The target, keratin-associated protein 9-7-like isoform X2 from Pieridae, or possibly one domain of it: MKKSCTAKCKGNDCRSYCYGSMSTAMAVGFNSTAKVKGDLSSVECFGPFCKSSCNGRACHSKCNAGACLTLSEGAYAISNCHGHKCRSNCTGEFCEAICSGTSCLAECHSKRCTAWCSGIACEAVCKGRRCRIKENQAGKVKANSATNVGEQQFQRISKRTKF

The starting design, a 91-residue minibinder: NEKERKKKIKKLIKRMKKFYKLLPKFYDHMVLSGKPLSKEQAKIRDKNVKEIVKELKELGEYDLAKSLDGVSDTDLAIVLVYDIVEPLEEQ

This is the structural model for those sequences.
């Protein structure tokens, strides 16, 4: 019988998957992937084009490096990306999507979700009743105000990682 | 003329994609060793970046060439794909 799951991988295109409440997964590598399913689960990836995703109430997904993509799905879920042109997306009531980096995109979907971004030419988008865009507070660089951006931008980023 | 320009762009894109295929190994080196690129890898990176910048300038694509100024080794792949190759393919 397993309590919570922990998974890690290192290397190009490596994959790290974990399922269960409070599970964690990490992937480190170019184009690596980390995924978790479970309430309060967390996931993180490091590397250009890496992808992290979580599914569960209050799950937390984070990615680091250029063009990384992080997804979260669940009430109170959090997505957070750091890197040039990184993308952060969340779906679920009260979810939060955050991005940090030049030309990054943070996008949230569902009621009362929040999106915010930090970095030159960054963009924050929210779609849902009473959703909110937080003001950027980068000290040396000011981010532009958020706009509504169509769903196709998010899917386009995913397709671009296939060179 | 327009045909010759398109031919040069296709050739440049092929060169950039060939260089891009080396970048995962460069990243693995940095991740696994905790060190910057090796001297050999840095020499290959510098030669390819220099040639790409030169060819972009010959095509009059000065803004695209500028995107490679001061780019970090972790961002190089992203800049090649989204800031250079994709815009060229859309022409």
């Amino acid at each position: 019988m397993k309590k919570s799951c922990t998974a890690k991988c290192k290397g190009n295109d490596c994959r790290s998957y974990c399922y269960g409440s409070m599970s964690t997964a990490m992937a480190v590598g170019f184009n690596s992937t980390a995924k978790v399913k479970g309430d309060l689960s967390s996931v993180e990836c490091f590397g250009p084009f890496c992808k992290s995703s979580c599914n569960g109430r209050a799950c937390h997904s984070k990615c680091n490096a250029g063009a990384c993509l992080t997804l979260s799905e669940g009430a109170y879920a959090i997505s957070n990306c750091h890197g040039h042109k990184c993308r952060s997306n969340c779906t679920g009531e009260f979810c939060e999507a955050i991005c940090s980096g030049t030309s990054c995109l943070a996008e949230c979907h569902s009621k009362r979700c929040t999106a915010w971004c930090s970095g030159i030419a960054c963009e924050a988008v929210c779609k849902g009743r009473r959703c909110r865009i937080k003001e950027n507070q980068a000290g040396k660089v000011k981010a532009n105000s958020a706009t509504n951006v169509g769903e196709q931008q998010f899917q386009r980023i995913s397709k671009r990682t296939k060179f | 003329n327009e045909k010759e320009r398109k031919k040069k762009i296709k050739k440049l894109i092929k060169r950039m994609k060939k260089f891009y295929k080396l970048l995962p190994k460069f990243y693995d080196h940095m991740v696994l060793s905790g060190k910057p690129l090796s001297k050999e890898q840095a020499k290959i990176r510098d030669k390819n970046v220099k040639e790409i910048v030169k060819e972009l300038k010959e095509l009059g694509e000065y803004d695209l060439a500028k995107s490679l100024d001061g780019v970090s080794d972790t961002d190089l792949a992203i800049v090649l794909v989204y800031d250079i190759v994709e815009p060229l393919e859309e022409q």

The site is made mostly of target loops. It offers the aromatic rings of Phe30, Phe49 and Phe163, small residues such as Pro48, Gly66 and Ala67, and the polar side chains of Asn12, His84 and Lys85. The binder meets it with helix 1 and helix 4. Every structure and outcome here comes from a model's prediction, and none from an experiment. Each mutant is made from the current lead and compared with it, beginning with the starting design.

Is P24M a swap we would regret ordering? Probably; predicted binding gets much worse. The binder's Pro24, in helix 1, rests against the target's Phe30 while its backbone hydrogen-bonds to the target's Asn12. With methionine there, the binder has no reliable placement. A long, flexible, nonpolar side chain may suit this spot less well than the compact ring, though no new contacts are available to confirm that.

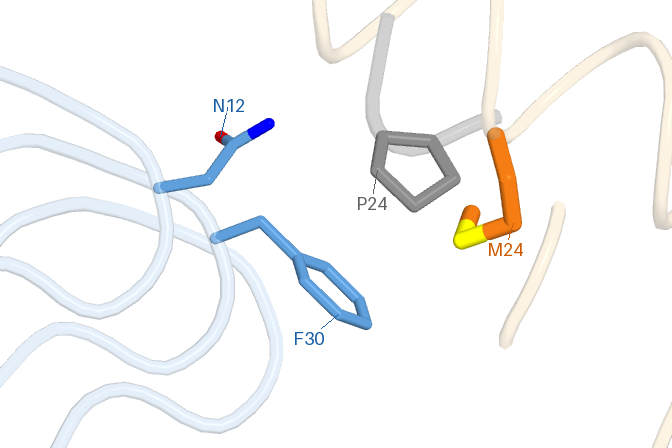
P24M beside the target's Asn12 and Phe30, with the old side chain gray, the new one orange and target residues blue. Dashes in these pictures mark polar contacts in a single prediction; the text goes by what most predictions agree on, which may be fewer bonds.

Do Y20Q and E90Q together reduce the binder's affinity? Yes, they are predicted to reduce it. Tyr20 in helix 1 lies against the target's Phe30, Phe49 and Phe163, whereas Glu90 in helix 4 makes no lasting contact. The mutant's position on the target is uncertain. Removing a ring from an aromatic cluster is the likelier cause, but the pair does not separate the swaps.

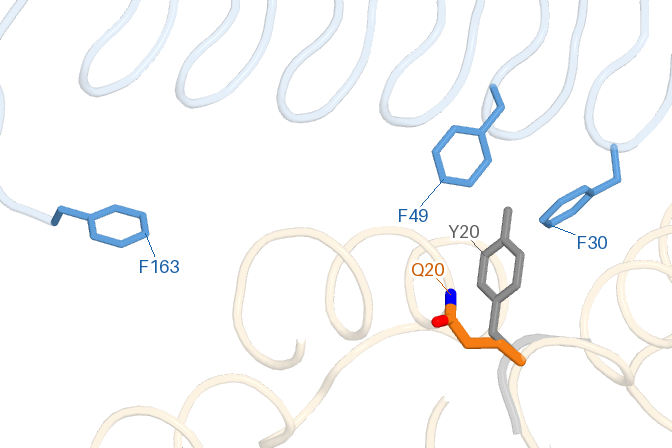
Y20Q among the target's Phe30, Phe49 and Phe163.

Would you call D83A a gain, a loss or neutral for binding? A large predicted loss. Asp83 in helix 4 hydrogen-bonds to the target's His84 and forms a salt bridge with its Lys85. Alanine can do neither, and the mutant no longer docks convincingly. This suggests that the carboxylate helps anchor the helix.

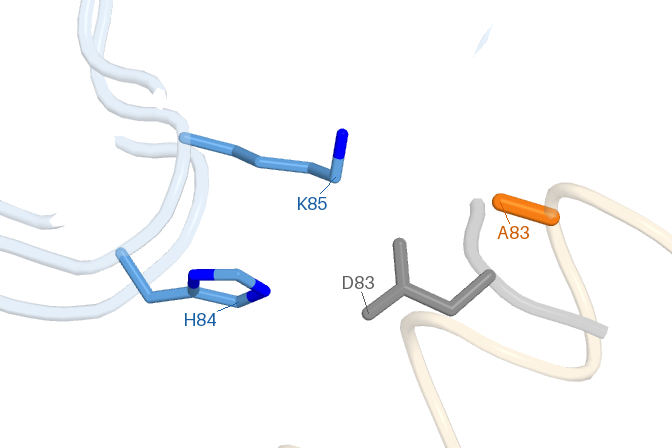
D83A laid onto the earlier design's pose, with the target's His84 and Lys85.

Is D75E expected to enhance affinity or reduce it? It is expected to do neither. Asp75, in a binder loop, only grazes the target's Gly66 and His84, and glutamate does the same with the same charge. The binder's Tyr82 loses its contact with the target's Ala67 at no evident cost. The swap is not kept.

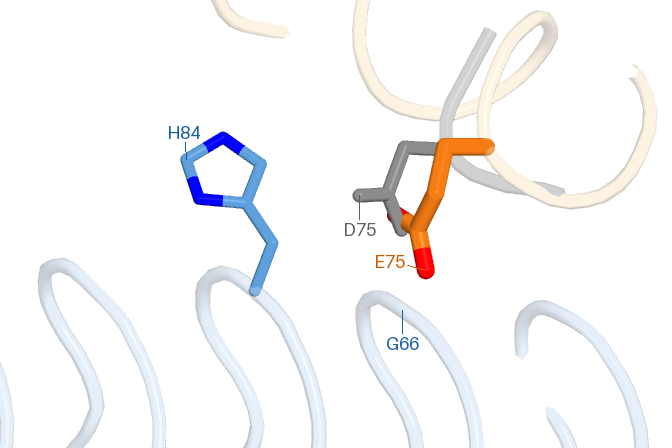
D75E near the target's Gly66 and His84.

What would you expect if L23S and V79L were applied together? Expect much weaker binding. Leu23 in helix 1 just brushes the target's Phe30, as Val79 in helix 4 does the target's His84, and the mutant yields no dependable complex. Such light contacts do not explain so large a drop. Either swap might disturb the binder's own packing.

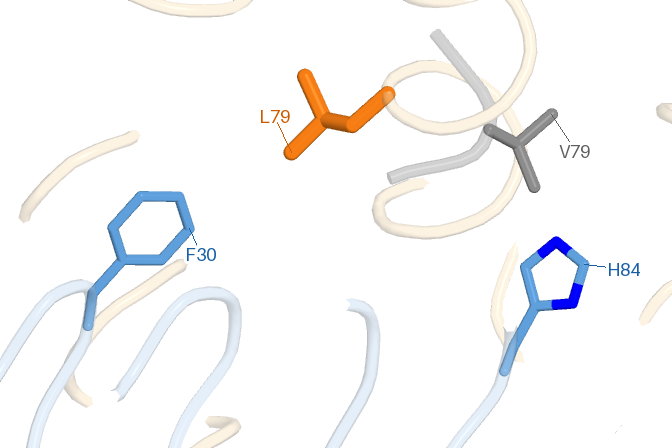
V79L laid onto the earlier design's pose, with the target's Phe30 and His84.

If the Y27H mutant were built, would it beat the current lead? Probably not; it is predicted to fall short. Tyr27 in helix 1 spreads across the target's Gly29, Phe30, Gly47 and Pro48. Glycines leave backbone exposed for a broad ring to lie on. Histidine, smaller and more polar, probably covers that surface less well, although the mutant's pose is too doubtful to show it.

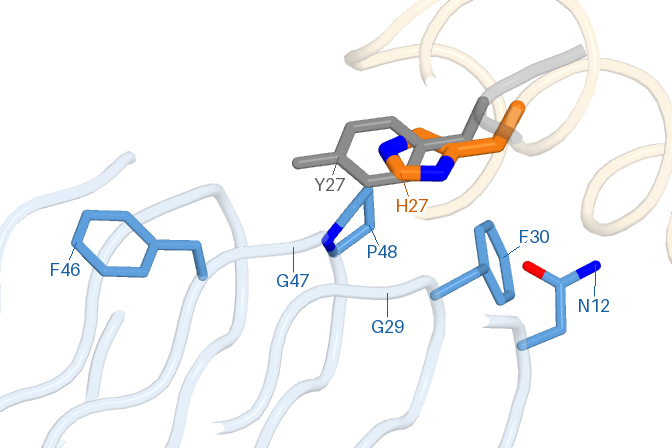
Y27H with target residues including Gly29, Phe30, Gly47 and Pro48.

Would we regret ordering Y20G with D28Y? Probably; computed binding falls sharply. Glycine removes the ring that meets the target's phenylalanines, and it also tends to loosen helices. Further along helix 1, a bulky tyrosine replaces Asp28, which touches the target's Asn12. No clear binding mode emerges, and either swap could be responsible.

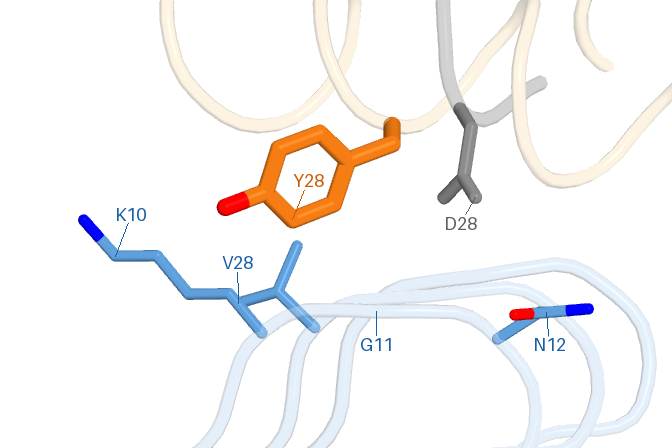
D28Y near the target's Lys10, Gly11, Asn12 and Val28.

Does combining K17L with D75S lower affinity? Yes, the prediction is far lower. Lys17 in helix 1 leans on the target's Phe163, plausibly through its long hydrocarbon stem, which branched leucine may not imitate. Serine shortens the binder's loop residue 75 and removes its charge near the target's His84. With the mutant's docking unresolved, we cannot divide the blame.

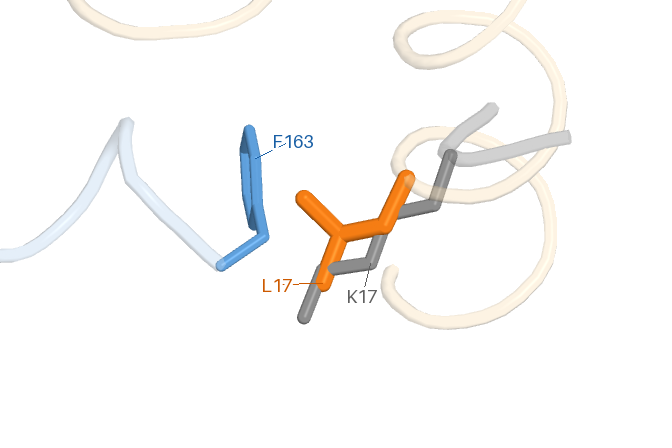
K17L beside the target's Phe163.

Is Y20F with D83F a gain, a loss or neutral? A loss, as modelled. At binder position 20, phenylalanine preserves the ring that faces the target's aromatic cluster. At binder position 83, it gives up the carboxylate that engages the target's His84 and Lys85. The second is the more drastic chemical change, but the mutant has no trustworthy pose, and this pair alone cannot settle the cause.

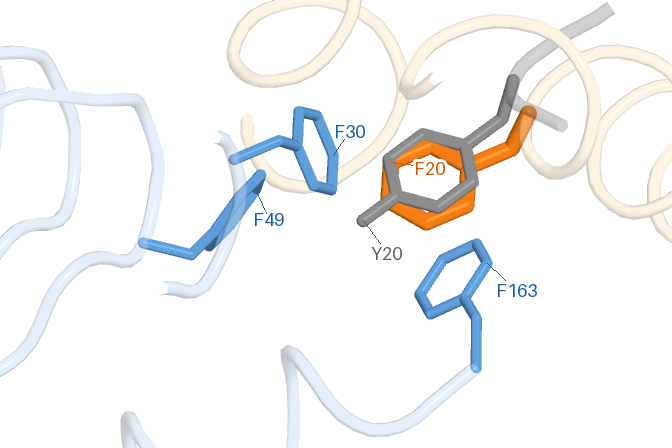
Y20F with the target's Phe30, Phe49 and Phe163.

Should we expect E90V to enhance affinity or reduce it? Neither; predicted affinity stays about level. This position near the binder's end holds no steady contact as glutamate or as valine. A hydrogen bond appears between the binder's Tyr82 and the target's Arg160, but it brings no clear benefit, and the current lead stands.

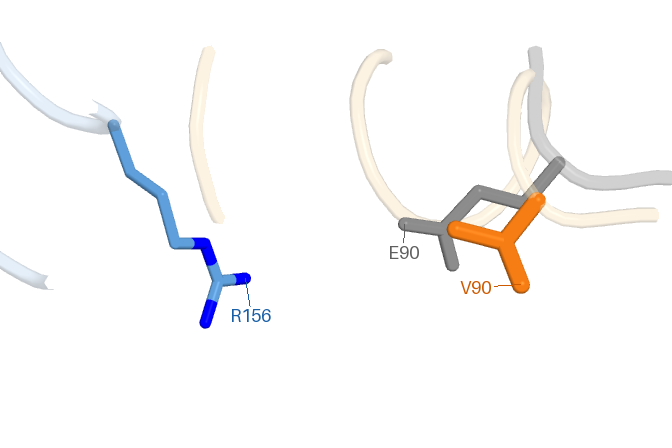
E90V with the target's Arg156.

What would you expect from Y20F by itself? Expect roughly unchanged binding. The binder's new phenylalanine still meets the target's Phe30 and Phe49, though it lets go of Phe163. The ring therefore seems to matter more than the hydroxyl, which points to D83F as the trouble in the earlier pair. The current lead keeps its tyrosine.

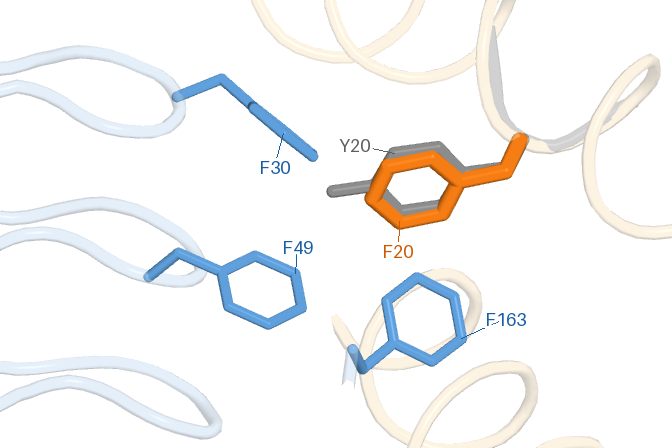
Y20F among the target's Phe30, Phe49 and Phe163.

Suppose we built E86W: would it outdo the current lead? Probably not; it is predicted to fall far short. Glu86 in helix 4 has no persistent partner on the target, yet with tryptophan there the binder cannot be placed with any certainty. The contacts do not explain this. Lost negative charge near the target's arginines and added bulk are both possibilities.

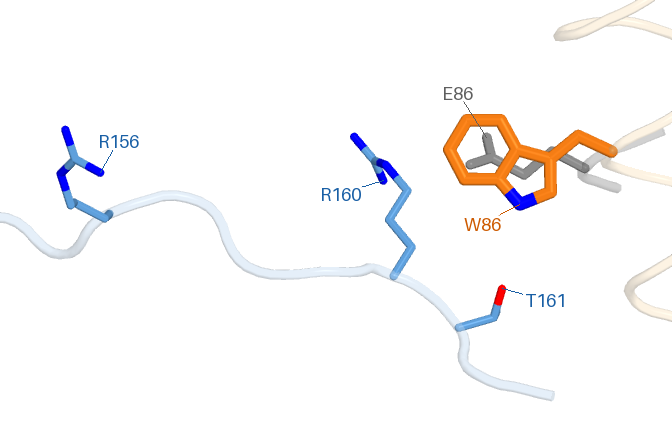
E86W near the target's Arg156, Arg160 and Thr161.

Is I78P an order we would regret? No, it greatly improves predicted binding. Ile78 in helix 4 touches the target's Phe49, Gly66, Ala67, His84 and Lys85. Proline keeps Phe49, Gly66 and Ala67, leaves His84 and Lys85, and picks up the target's Pro48. Nearby, the binder's Asp75 gains a hydrogen bond to the backbone of the target's Gly66.

Proline usually disrupts the middle of a helix, but it is often comfortable in the first turn, and this position lies near the start of helix 4. Its compact ring may steady that turn and let the preceding loop settle against the target's small residues. This mutant becomes the current lead, and I78P is carried forward.

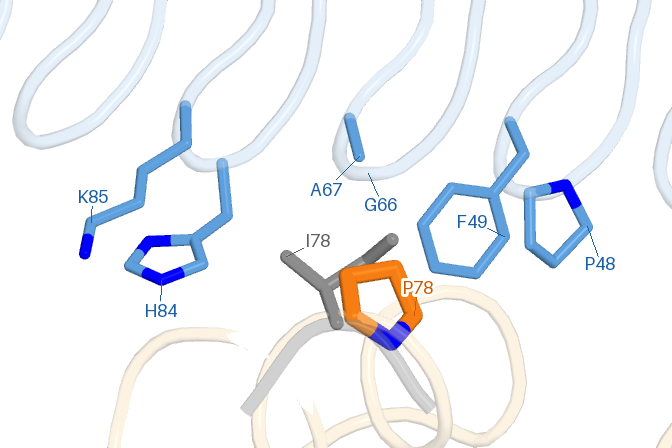
I78P with the target's Pro48, Phe49, Gly66, Ala67, His84 and Lys85.

Do Y27H and D83T together reduce affinity? Yes, by a wide predicted margin. The binder's His27 retains the target's Gly29, Phe30 and Pro48 but loses Gly47. The binder's Thr83 still hydrogen-bonds to the target's His84 but, being uncharged, forms no salt bridge with Lys85. Both losses may contribute, in line with the earlier single swaps at these positions.

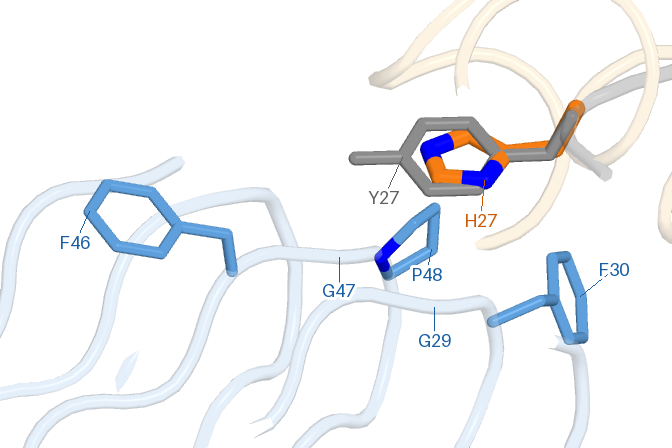
Y27H beside the target's Gly29, Phe30, Phe46, Gly47 and Pro48.

Where does P24L belong: gain, loss or neutral? It is a predicted loss. Like proline, leucine touches the target's Phe30 and keeps the backbone hydrogen bond to its Asn12, so the contacts offer no explanation. Taken with methionine, it suggests that a larger nonpolar side chain is no advantage here, even beside an aromatic ring.

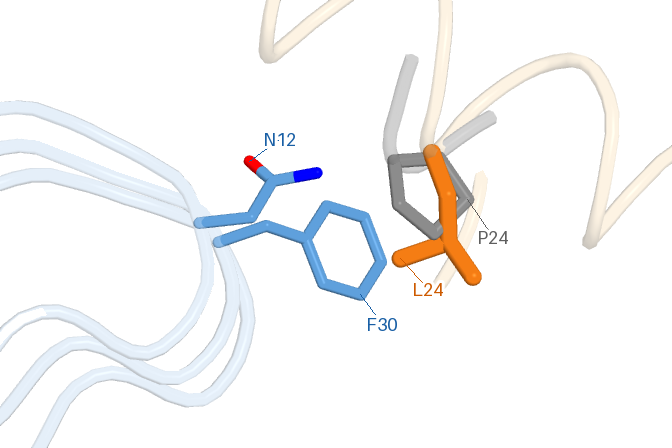
P24L beside the target's Asn12 and Phe30.

Are P24Q and D75E together expected to enhance affinity or reduce it? They are expected to enhance it. The binder's Gln24 keeps proline's contacts with the target's Asn12 and Phe30. The visible change is in the binder's loop. Where Asp75 hydrogen-bonds to the backbone of the target's Gly66, the longer Glu75 also reaches the backbone of His84 and rests against that residue. The binder's Thr74 adds a backbone-to-backbone hydrogen bond with the target's Gly66.

It is tempting to credit glutamate, whose extra reach may pay off once Pro78 is in place. But D75E alone is neutral in the starting design, and neither swap is isolated in this background, so the credit belongs to the pair. Both join I78P in the current lead.

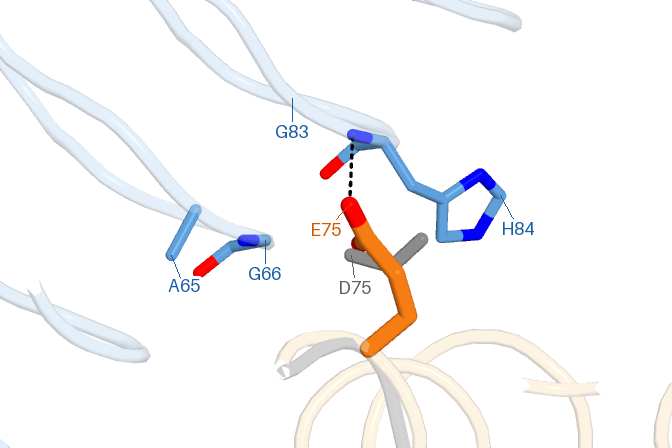
D75E with the target's Ala65, Gly66, Gly83 and His84.

What would you expect on applying A77N? Expect far weaker binding, most likely. Ala77 in helix 4 sets its methyl group against the target's Phe30, and with asparagine no convincing complex forms. A larger, polar amide probably crowds a close fit and finds little to hydrogen-bond with on that ring. Alanine stays.

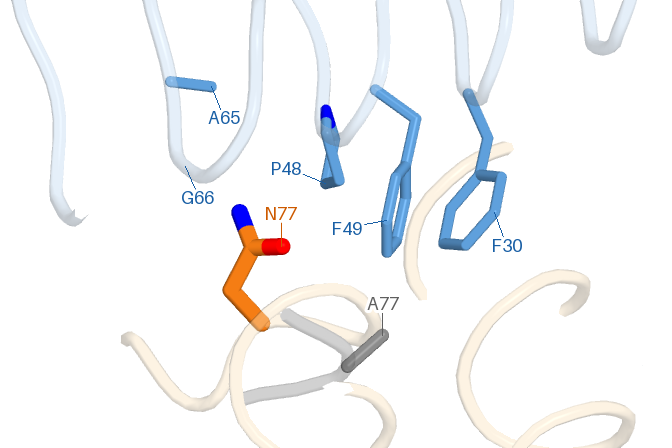
A77N laid onto the earlier design's pose, with the target's Phe30, Pro48, Phe49, Ala65 and Gly66.

Would a mutant carrying Y27Q and E86Q beat the current lead? Probably not; its modelled binding falls far behind. The binder's Gln27 reaches the target's Phe30 and Pro48 but no longer covers Gly29 and Gly47. The binder's Gln86 loses glutamate's charge and its faint contact with the target's Thr161. The missing ring is a plausible cause, but E86W warns us against assuming that the second swap is harmless.

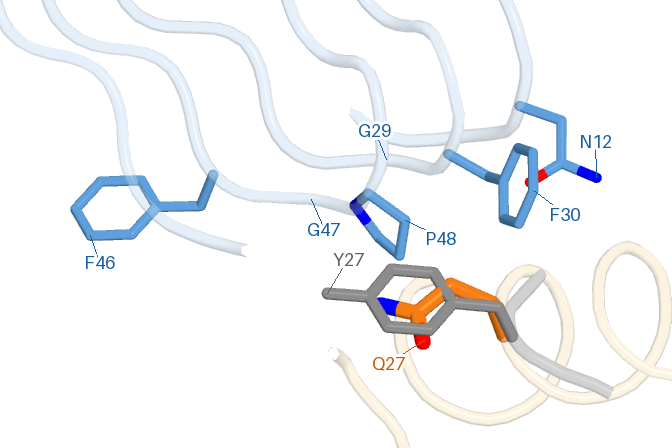
Y27Q with target residues including Gly29, Phe30, Gly47 and Pro48.

The best design overall carries P24Q, D75E and I78P: NEKERKKKIKKLIKRMKKFYKLLQKFYDHMVLSGKPLSKEQAKIRDKNVKEIVKELKELGEYDLAKSLDGVSDTELAPVLVYDIVEPLEEQ

Its interface is modelled with confidence, and it is predicted to bind far better than the starting design.

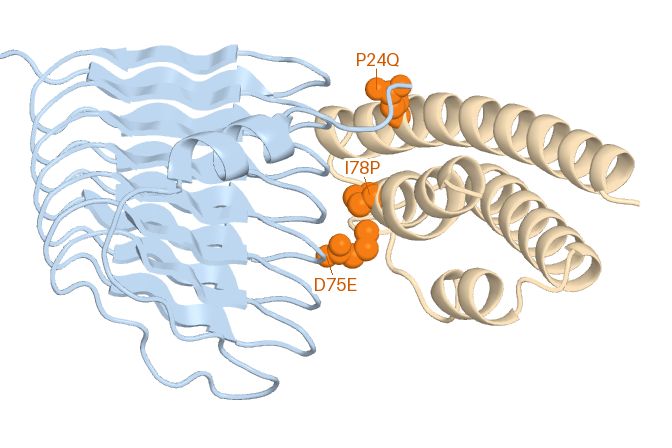
The whole final complex, target pale blue and binder pale orange, with the side chains that differ from the start as orange spheres.

So what does this target want from a binder? On helix 1, the predictions favor an aromatic ring at position 20, either tyrosine or phenylalanine, against the target's Phe30 and Phe49, and tyrosine at 27 across its Gly29, Phe30, Gly47 and Pro48. On helix 4, they favor compact residues at the start, alanine at 77 and proline at 78, followed by aspartate at 83 for the target's His84 and Lys85. With Pro78 present, they favor glutamine at 24 paired with glutamate at 75, which reaches the target's backbone. The binder's Val31, Leu32, Val81, Tyr82 and Val85 add packing, though no swap tests them.

The predictions argue against losing the ring at binder position 20, shrinking it at 27, removing the charge at 83, or placing methionine or leucine at 24 or asparagine at 77. They also advise care with the binder's Lys17, Leu23 and Val79, each changed only within a pair that fares badly, and with its Glu86, where a side chain that hardly meets the target still appears to matter.